# Self-Test: Recognising a Bacterial DUF433 Domain-Containing Protein

Target, a DUF433 domain-containing protein: MSPKIQRHFIQKTPGVCGGNARIRDTRIPVWTLVSFRQQGASEEELLRNYPVLTPEDLKIAWSYYEEHAQEIDRVIADDT
Starting nanobody, numbered straight along the chain: QVQLVESGGGLVQAGGSLRLSCAVSGRTSLLFAAGWFRQAPGKEREFVAGIILIKGSTYVADSAKGRFTISRDNAKNSVYLQMDSLKPEDTALYYCAAGRDGDFYGDWRESDMQYWGQGTQVTVSS

The two are predicted to dock like this:
């Protein structure tokens, strides 16, 4: 078994997820994870719902939210 | 596992109305989006209308804009398509679909939907 170092990061890509911050190359936006957590979803439930994600991905999403709360809160609150 | 069961299809005159229902059961928590696609004979399945379940935002294909309305009832785990001013070109098999992925902003692709119903036939006569 070859060790594989996986880089966990957030990116924005025009045309993907409306240009919103997303986990790596997935189609899972940070705002979605934050919104589900605010509605009571546990990390265990989120990882079950999104098997492609790791606990490290969630930690990076929460760190992104801490640094970019106004951005993410605005997306969650916007009806557009 | 999520199961989707459509109902409400039928034969209707042009200009008439139908209301389609989609009952959603199984592991329904954390579904991101639900919507309706349709397939006319010999054509590819196309997007009709969708709703982002965690926000309530709705989207309607240009061909149905102003005539179709999508809605949901969380207490009944159901999604509805109200179809008004029906035209013969609306004749198709209508599918309910749901997905957990979060990329439903500009292009509602059937490949982004993980769960599909069996379809309900809508036939609009002249």
């Amino acid at each position: 078994m070859s060790p594989k170092i996986q880089r966990h990061f957030i990116q924005k890509t025009p045309g993907v997820c409306g240009g919103n911050a997303r986990i790596r190359d997935t189609r899972i936006p940070v705002w979605t994870l934050v919104s589900f957590r605010q509605q009571g979803a546990s990390e265990e439930e989120l990882l079950r719902n999104y098997p492609v994600l790791t606990p490290e991905d969630l930690k990076i999403a929460w760190s992104y939210y801490e640094e970019h709360a106004q951005e993410i809160d605005r997306v969650i609150a916007d009806d557009t | 596992q999520v199961q989707l069961v459509e109902s409400g299809g039928g034969l209707v005159q042009a200009g008439g109305s139908l209301r389609l229902s989609c009952a959603v059961s199984g592991r329904t928590s954390l579904l991101f989006a639900a919507g309706w696609f349709r397939q006319a004979p010999g054509k590819e399945r196309e997007f009709v209308a969708g709703i982002i379940l965690i926000k309530g935002s709705t989207y309607v294909a240009d061909s149905a804009k102003g005539r179709f309305t999508i809605s949901r009832d969380n207490a009944k785990n159901s999604v509805y398509l109200q179809m008004d001013s029906l035209k013969p070109e609306d004749t198709a098999l209508y599918y309910c679909a749901a997905g957990r992925d979060g990329d439903f902003y500009g292009d509602w692709r059937e490949s982004d939907m993980q769960y599909w119903g069996q379809g309900t036939q809508v036939t609009v006569s002249s």

Every structure and every shift in binding described here is computed, and no measurement has confirmed any of them.

## Step 1: I54M + K55Y + R109D

Q: What is the predicted verdict on I54M + K55Y + R109D?

A: Detrimental, by a wide margin. In CDR2, I54 packs against the target's W31, T32 and F36, while K55's side chain hydrogen-bonds to the backbone of the target's V75 and D78. R109, in CDR3, sits near the target's R27, a like charge. The variant's pose is too uncertain to show new contacts. One plausible cost is the loss of lysine's positive charge beside acidic D78. The incumbent stays.

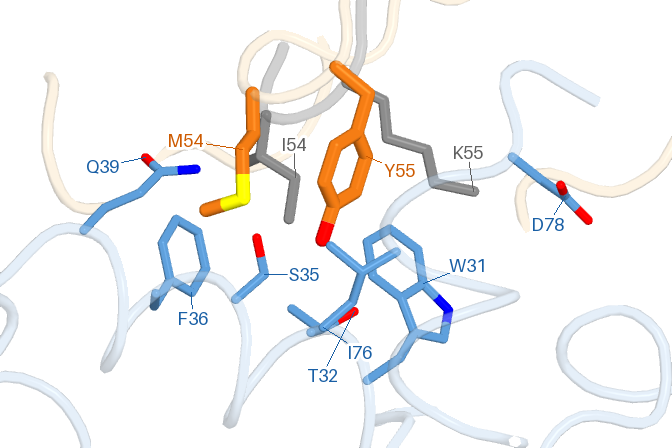
Close-up of K55Y and I54M laid onto the earlier design's pose, near target residues W31, F36, I76 and D78; old side chains are gray, new ones orange and the target's residues blue. Dashes in these pictures mark polar contacts in a single prediction; the discussion ignores those that don't recur across predictions.

## Step 2: S29D + R100F

Q: If S29D + R100F went into the binder, would the modelled complex with the target be more or less stable?

A: Much less stable. S29, in CDR1, only grazes the target's N49. R100, in CDR3, does more there: its side chain packs on N49 and hydrogen-bonds to it, and its backbone bonds to the target's Y50. The variant's own contacts can't be read reliably. Phenylalanine's side chain can't hydrogen-bond to N49, which may contribute. The incumbent is unchanged.

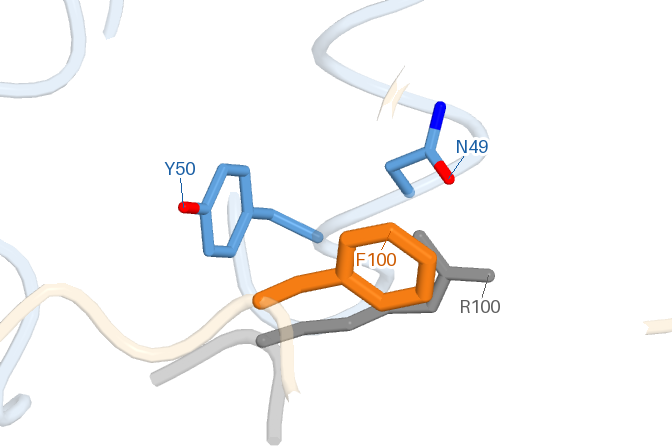
Close-up of R100F near target residues N49 and Y50.

## Step 3: L30I + L31D

Q: In what direction, if any, would L30I + L31D move predicted binding to the target?

A: Downward, plainly. Both residues are in CDR1. L30 packs among the target's F36, A41, E45 and N49, and its backbone hydrogen-bonds to N49; L31 lightly touches F36. No trustworthy pose shows what replaces these contacts. Aspartate's charge probably suits the greasy, aromatic F36 poorly, but the pair isn't separated. Neither substitution is kept.

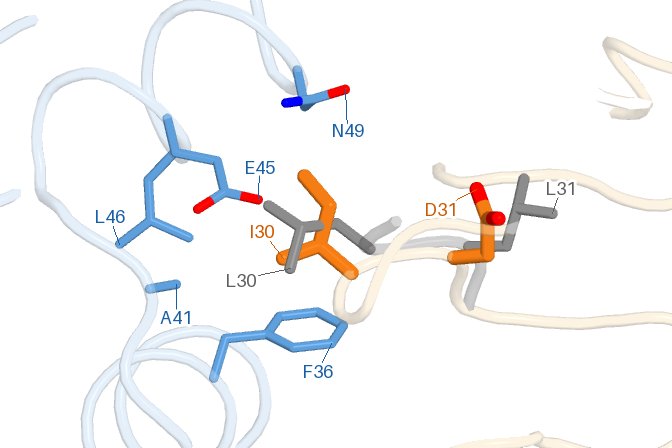
Close-up of L30I and L31D near target residues F36, A41, E45, L46 and N49.

## Step 4: S29Y + D101P

Q: How does S29Y + D101P alter the way the binder is predicted to recognise the target?

A: Recognition worsens greatly. In the incumbent, S29 in CDR1 makes slight contact with the target's N49, and D101 in CDR3 makes slight contact with the target's R27. The model doesn't settle on a clear arrangement for the variant. Proline removes an acidic side chain near basic R27, a possible cost, though the bulkier tyrosine could matter as much. The incumbent stays.

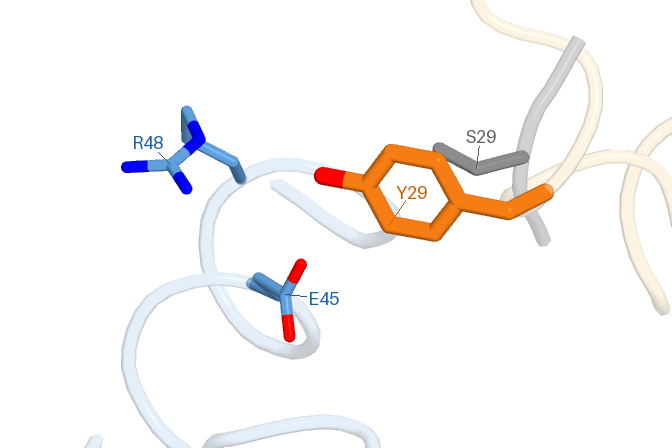
Close-up of S29Y laid onto the earlier design's pose, near target residues E45 and R48.

## Step 5: L31V + S57G

Q: True or false: compared with the incumbent, L31V + S57G changes predicted binding to the target very little?

A: False; binding deteriorates, and by a large amount. L31, in CDR1, brushes the target's F36, and S57, in CDR2, brushes the target's D79. Such light contacts don't explain so large a drop, and the variant's contacts are unresolved. Valine offers less greasy surface and glycine no side chain at all, but neither loss can be blamed alone. The incumbent stands.

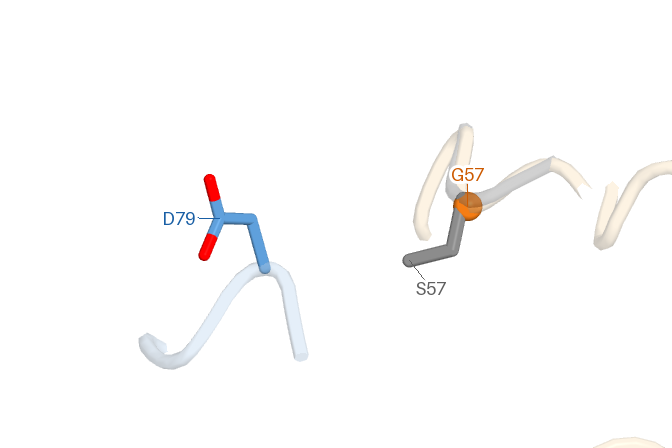
Close-up of S57G laid onto the earlier design's pose, near target residue D79.

## Step 6: I54P + R109S

Q: Is I54P + R109S predicted to be harmful or helpful to the complex with the target?

A: Harmful, plainly so. I54 is the CDR2 residue resting on the target's W31, T32 and F36; R109 is the CDR3 residue close to the target's like-charged R27. Serine takes that positive charge away, which might be expected to help, yet the pair loses. With no dependable pose for the variant, the contacts don't say why. The incumbent carries on.

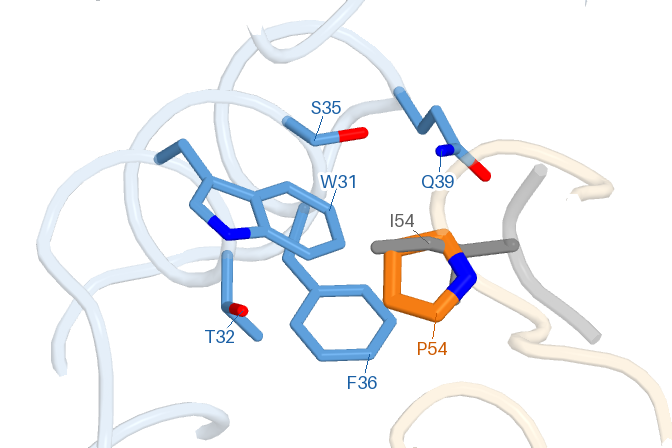
Close-up of I54P near target residues W31, T32, S35, F36 and Q39.

## Step 7: R100Y + D101N + R109S

Q: What is the predicted verdict on R100Y + D101N + R109S?

A: Detrimental, by a plain margin. All three sit in CDR3. R100 packs on and hydrogen-bonds to the target's N49, with a further backbone bond to Y50; D101 and R109 both lie near the target's R27. The new contacts are too uncertain to compare. D101N gives up a negative charge near basic R27, one possible cost among three changes. None is carried forward.

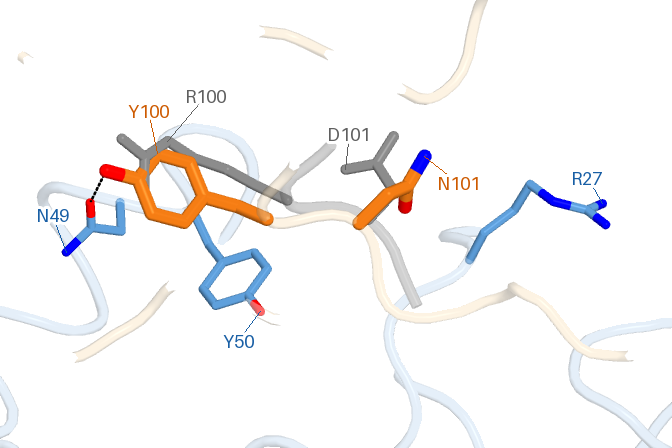
Close-up of R100Y and D101N near target residues R27, N49 and Y50.

## Step 8: I54L + D103S

Q: If I54L + D103S went into the binder, would the modelled complex with the target be more or less stable?

A: Less stable, plainly. In CDR2, L54 keeps I54's packing on the target's W31, T32 and F36 and adds S35. In CDR3, D103 forms a salt bridge with the target's R27, and its side chain hydrogen-bonds to the backbone of C17; S103 merely packs on R27. Losing the charge pair is the likelier cause. The incumbent remains.

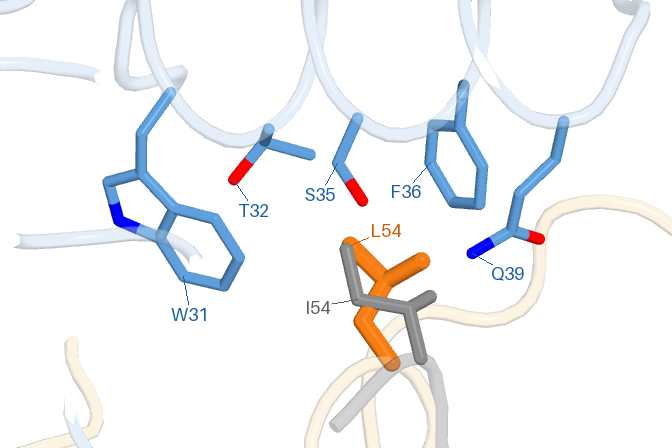
Close-up of I54L near target residues W31, T32, S35, F36 and Q39.

## Step 9: I54P + G102P

Q: In what direction, if any, would I54P + G102P move predicted binding to the target?

A: Upward, plainly. In CDR2, P54 still packs on the target's W31 and F36, and its backbone now hydrogen-bonds to S35 and Q39. In CDR3, G102 gives up a backbone bond to the target's R27, but P102 packs on I28, P29, T32 and Y50. Proline's greasy ring probably helps at 102, where glycine has no side chain. I54P loses in step 6 beside R109S, so partners matter and neither proline earns sole credit. Both are carried forward.

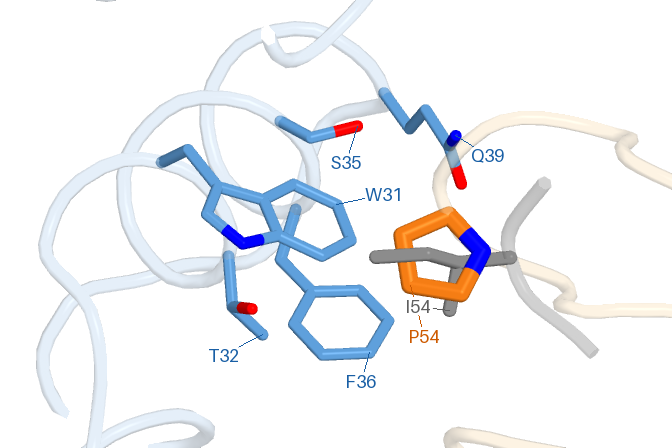
Close-up of I54P near target residues W31, T32, S35, F36 and Q39.

## Step 10: S57T + D103I

Q: How does S57T + D103I alter the way the binder is predicted to recognise the target?

A: Recognition worsens greatly. In the new incumbent, S57 of CDR2 packs on the target's D79, and its side chain hydrogen-bonds to the backbone of D78. D103 of CDR3 holds its salt bridge with the target's R27 and its bond to C17. The variant's pose is unclear, but isoleucine has no charge to pair with R27, a likely cost. The incumbent stays.

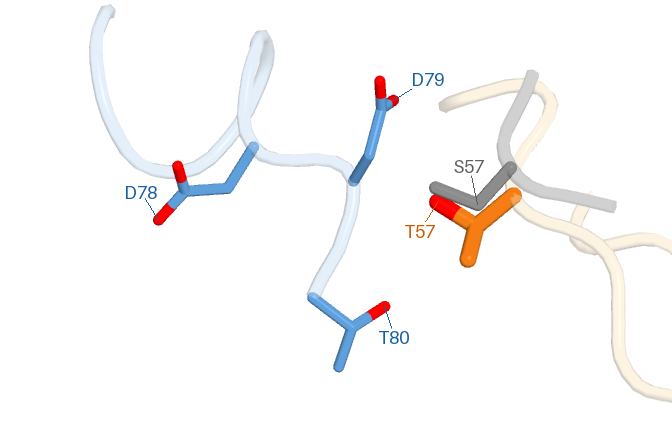
Close-up of S57T near target residues D78, D79 and T80.

## Step 11: F32L + L53V

Q: True or false: compared with the incumbent, F32L + L53V changes predicted binding to the target very little?

A: False; binding deteriorates sharply. F32, in CDR1, packs on the target's W31 and T32, while L53, in CDR2, hardly meets the target's Q39. How the variant sits is uncertain. Leucine is greasy but not aromatic, so a weaker match to W31 is a reasonable guess, with L53V's share unknown. Neither substitution is adopted.

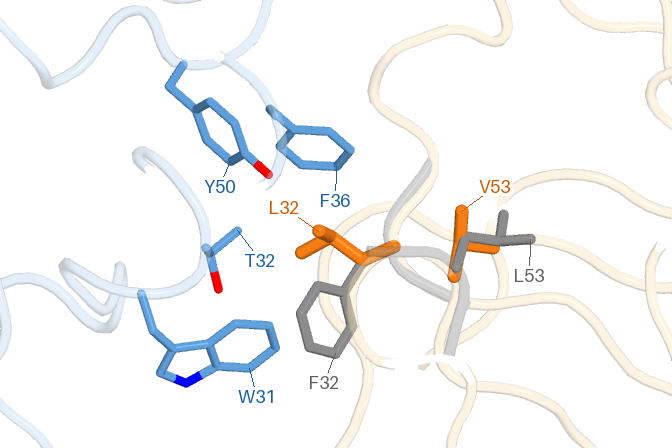
Close-up of F32L and L53V near target residues W31, T32, F36 and Y50.

## Step 12: L30T + D103Y + Y105W

Q: Is L30T + D103Y + Y105W predicted to be harmful or helpful to the complex with the target?

A: Harmful, and severely. In CDR1, T30 keeps contact with the target's F36 and a hydrogen bond to N49 but loses the packing on A41 and L46. In CDR3, Y103 still packs on the target's R27 without the salt bridge or the bond to C17, and W105 loses Y105's bond to C17's backbone and its packing there. The lost charge pair is one likely cost among several. The incumbent holds.

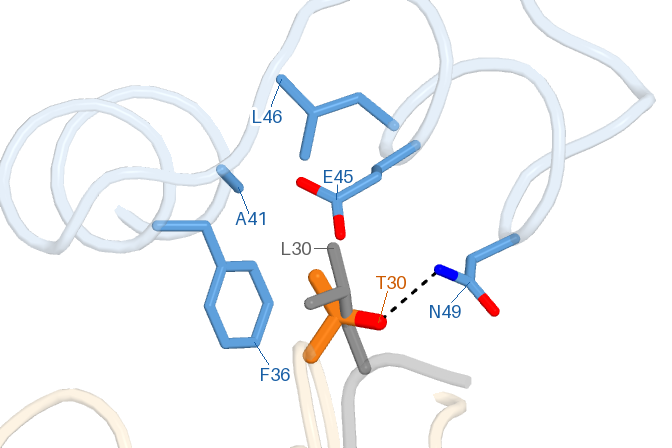
Close-up of L30T near target residues F36, A41, E45, L46 and N49.

## Step 13: G56T + Y59L

Q: What is the predicted verdict on G56T + Y59L?

A: Beneficial, by a plain margin. Both positions are in CDR2. Neither G56 nor T56 holds a steady contact with the target. Y59's side chain hydrogen-bonds to the backbone of the target's T80, and L59 gives that up; R100 also loses a bond to N49's backbone. The contacts therefore don't explain the gain. Both substitutions join the incumbent.

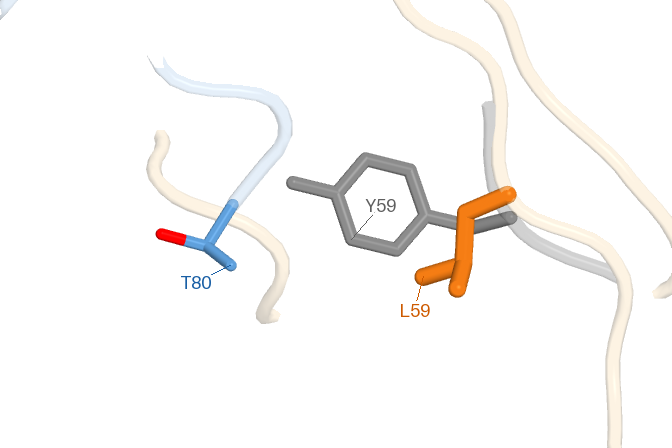
Close-up of Y59L near target residue T80.

## Step 14: T28S + G99T + R100Q

Q: If T28S + G99T + R100Q went into the binder, would the modelled complex with the target be more or less stable?

A: More stable, plainly. In CDR1, T28 has no steady target contact, whereas S28 packs on the target's N49 and its side chain hydrogen-bonds to R48's backbone. The backbones of the binder's R27 and S29 also gain bonds, to R48 and N49. In CDR3, Q100 keeps R100's bonds to N49 and Y50 without its charge, while residue 99 touches nothing steadily before or after. L30 loses some packing. The added hydrogen bonds may explain the gain, but the three changes aren't separated. All are carried forward.

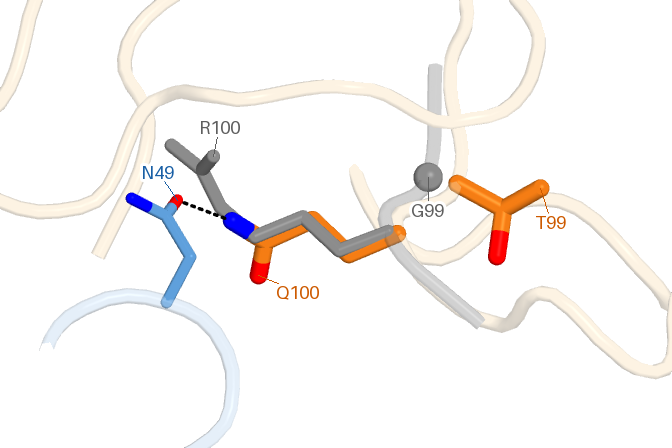
Close-up of R100Q and G99T near target residue N49.

## Step 15: R27G + L53G

Q: In what direction, if any, would R27G + L53G move predicted binding to the target?

A: Downward, by a large amount. In CDR1, the binder's R27 packs on the target's R48 and bonds to it through its backbone, despite the like charges; G27 loses all steady contact. In CDR2, G53 keeps L53's backbone bond to Q39. S29 and Q100 also lose backbone bonds, though S28 gains one to N49. The lost contacts around R48 are a likely factor. The incumbent stays.

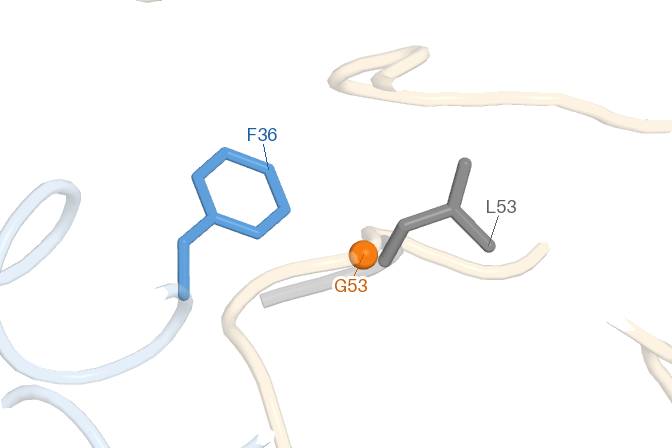
Close-up of L53G near target residue F36.

## Step 16: L30R + L31P

Q: How does L30R + L31P alter the way the binder is predicted to recognise the target?

A: Recognition worsens greatly. Both changes fall in CDR1. R30 still packs on the target's F36 but loses L30's packing on N49 and its backbone bond there; P31 loses L31's light touch on F36. Nearby, S28 and S29 also let go of N49. This loosened hold on N49 probably contributes, though the two changes can't be told apart. The incumbent is retained.

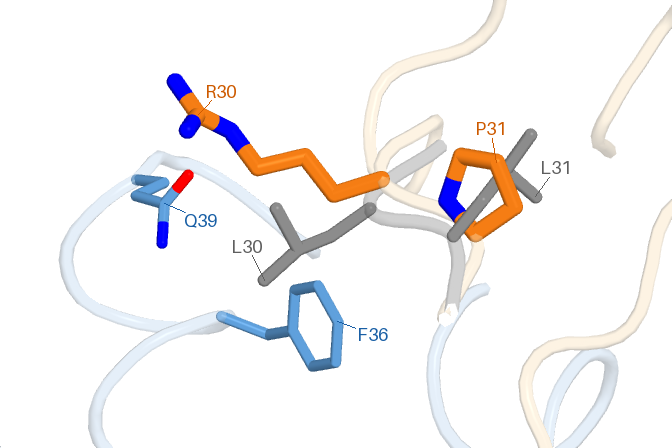
Close-up of L30R and L31P, with the old binder laid onto the new pose, near target residues F36 and Q39.

## Step 17: S28N + S29W

Q: True or false: compared with the incumbent, S28N + S29W changes predicted binding to the target very little?

A: False; binding deteriorates markedly. In CDR1, N28 only skims the target's R48 and N49, losing S28's bond to R48's backbone. W29 packs on and hydrogen-bonds to the target's E45, but S29's backbone bond to N49 goes. Backbone bonds from the binder's R27 and Q100 vanish too. The new E45 contacts probably don't repay those losses. The incumbent survives.

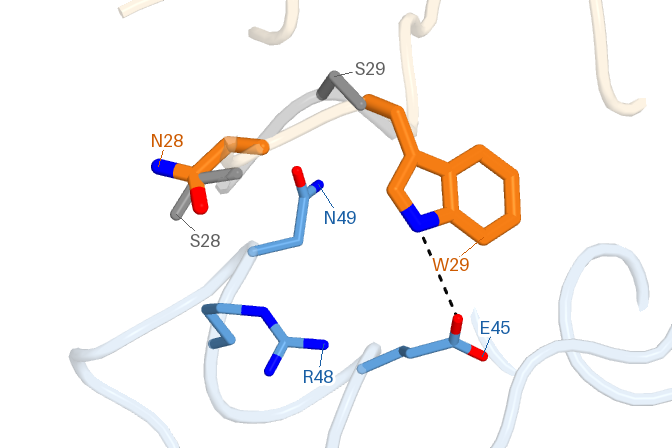
Close-up of S29W and S28N near target residues E45, R48 and N49.

## Step 18: R27Y + I52F

Q: Is R27Y + I52F predicted to be harmful or helpful to the complex with the target?

A: Harmful, plainly. In CDR1, Y27 keeps the backbone bond to the target's R48 and the packing on it, while removing a like charge. In CDR2, neither I52 nor F52 steadily contacts the target. On contacts alone this looks harmless, so the listed interactions don't explain the loss. Neither substitution is kept.

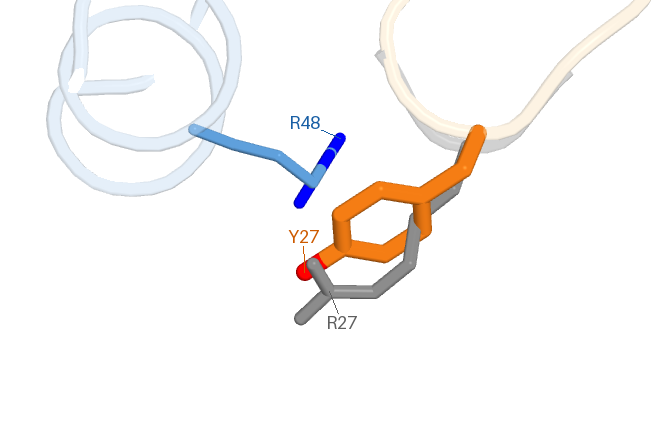
Close-up of R27Y near target residue R48.

## Step 19: S29D + L31T

Q: What is the predicted verdict on S29D + L31T?

A: Detrimental, by a wide margin. Both residues are in CDR1: S29's backbone hydrogen-bonds to the target's N49, and L31 lightly touches F36. The variant's placement is too doubtful to show which contacts survive. Threonine offers F36 a less greasy surface than leucine, a possible but unproven cause. The incumbent stays.

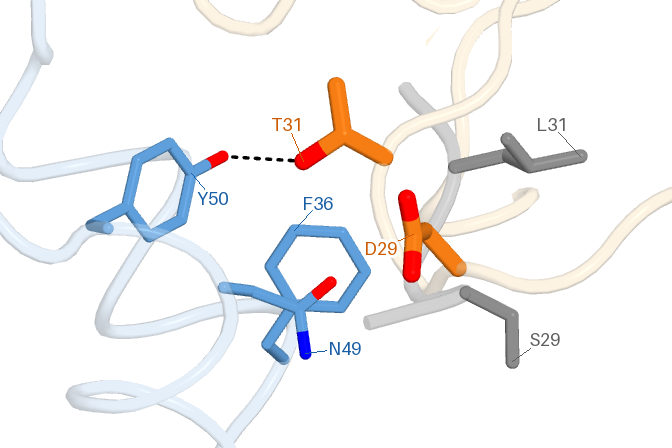
Close-up of L31T and S29D near target residues F36, N49 and Y50.

## The overall best

The best design is the incumbent set in step 14. It carries T28S, I54P, G56T, Y59L, G99T, R100Q and G102P, and is predicted to bind far better than the start.

Best nanobody: QVQLVESGGGLVQAGGSLRLSCAVSGRSSLLFAAGWFRQAPGKEREFVAGIILPKTSTLVADSAKGRFTISRDNAKNSVYLQMDSLKPEDTALYYCAATQDPDFYGDWRESDMQYWGQGTQVTVSS

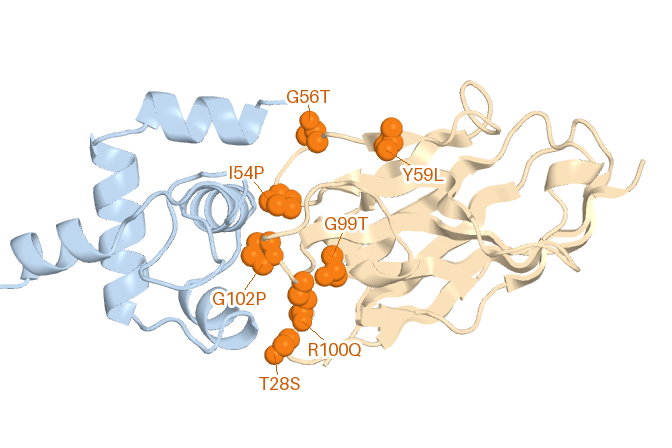
The whole final complex, with the target pale blue, the binder pale orange and the side chains that differ from the start shown as orange spheres.

## What this target wants from a binder

The predictions favor an acid at 103, facing the target's R27 and C17: serine, isoleucine and tyrosine there all appear in losing sets. They favor greasy side chains at 30 and 31 near F36, an aromatic at 32 against W31, and lysine at 55 near D78, though each rests on substitutions made in company.

Proline at 102 gives the target's I28, P29, T32 and Y50 something to pack against. Proline at 54 appears in both a winning and a losing pair, so its value seems to depend on its partners. Small serines at 28 and 29 suit the stretch around R48 and N49, and glutamine at 100 keeps the bonds to N49 and Y50 without a charge.

What to avoid, on these predictions, is giving up the charge at 103, placing aspartate, tyrosine or tryptophan at 29, or trimming the binder's R27 to glycine. Contacts aren't the whole story either: G56T + Y59L gains while losing hydrogen bonds, and R27Y + I52F loses while keeping most of its contacts.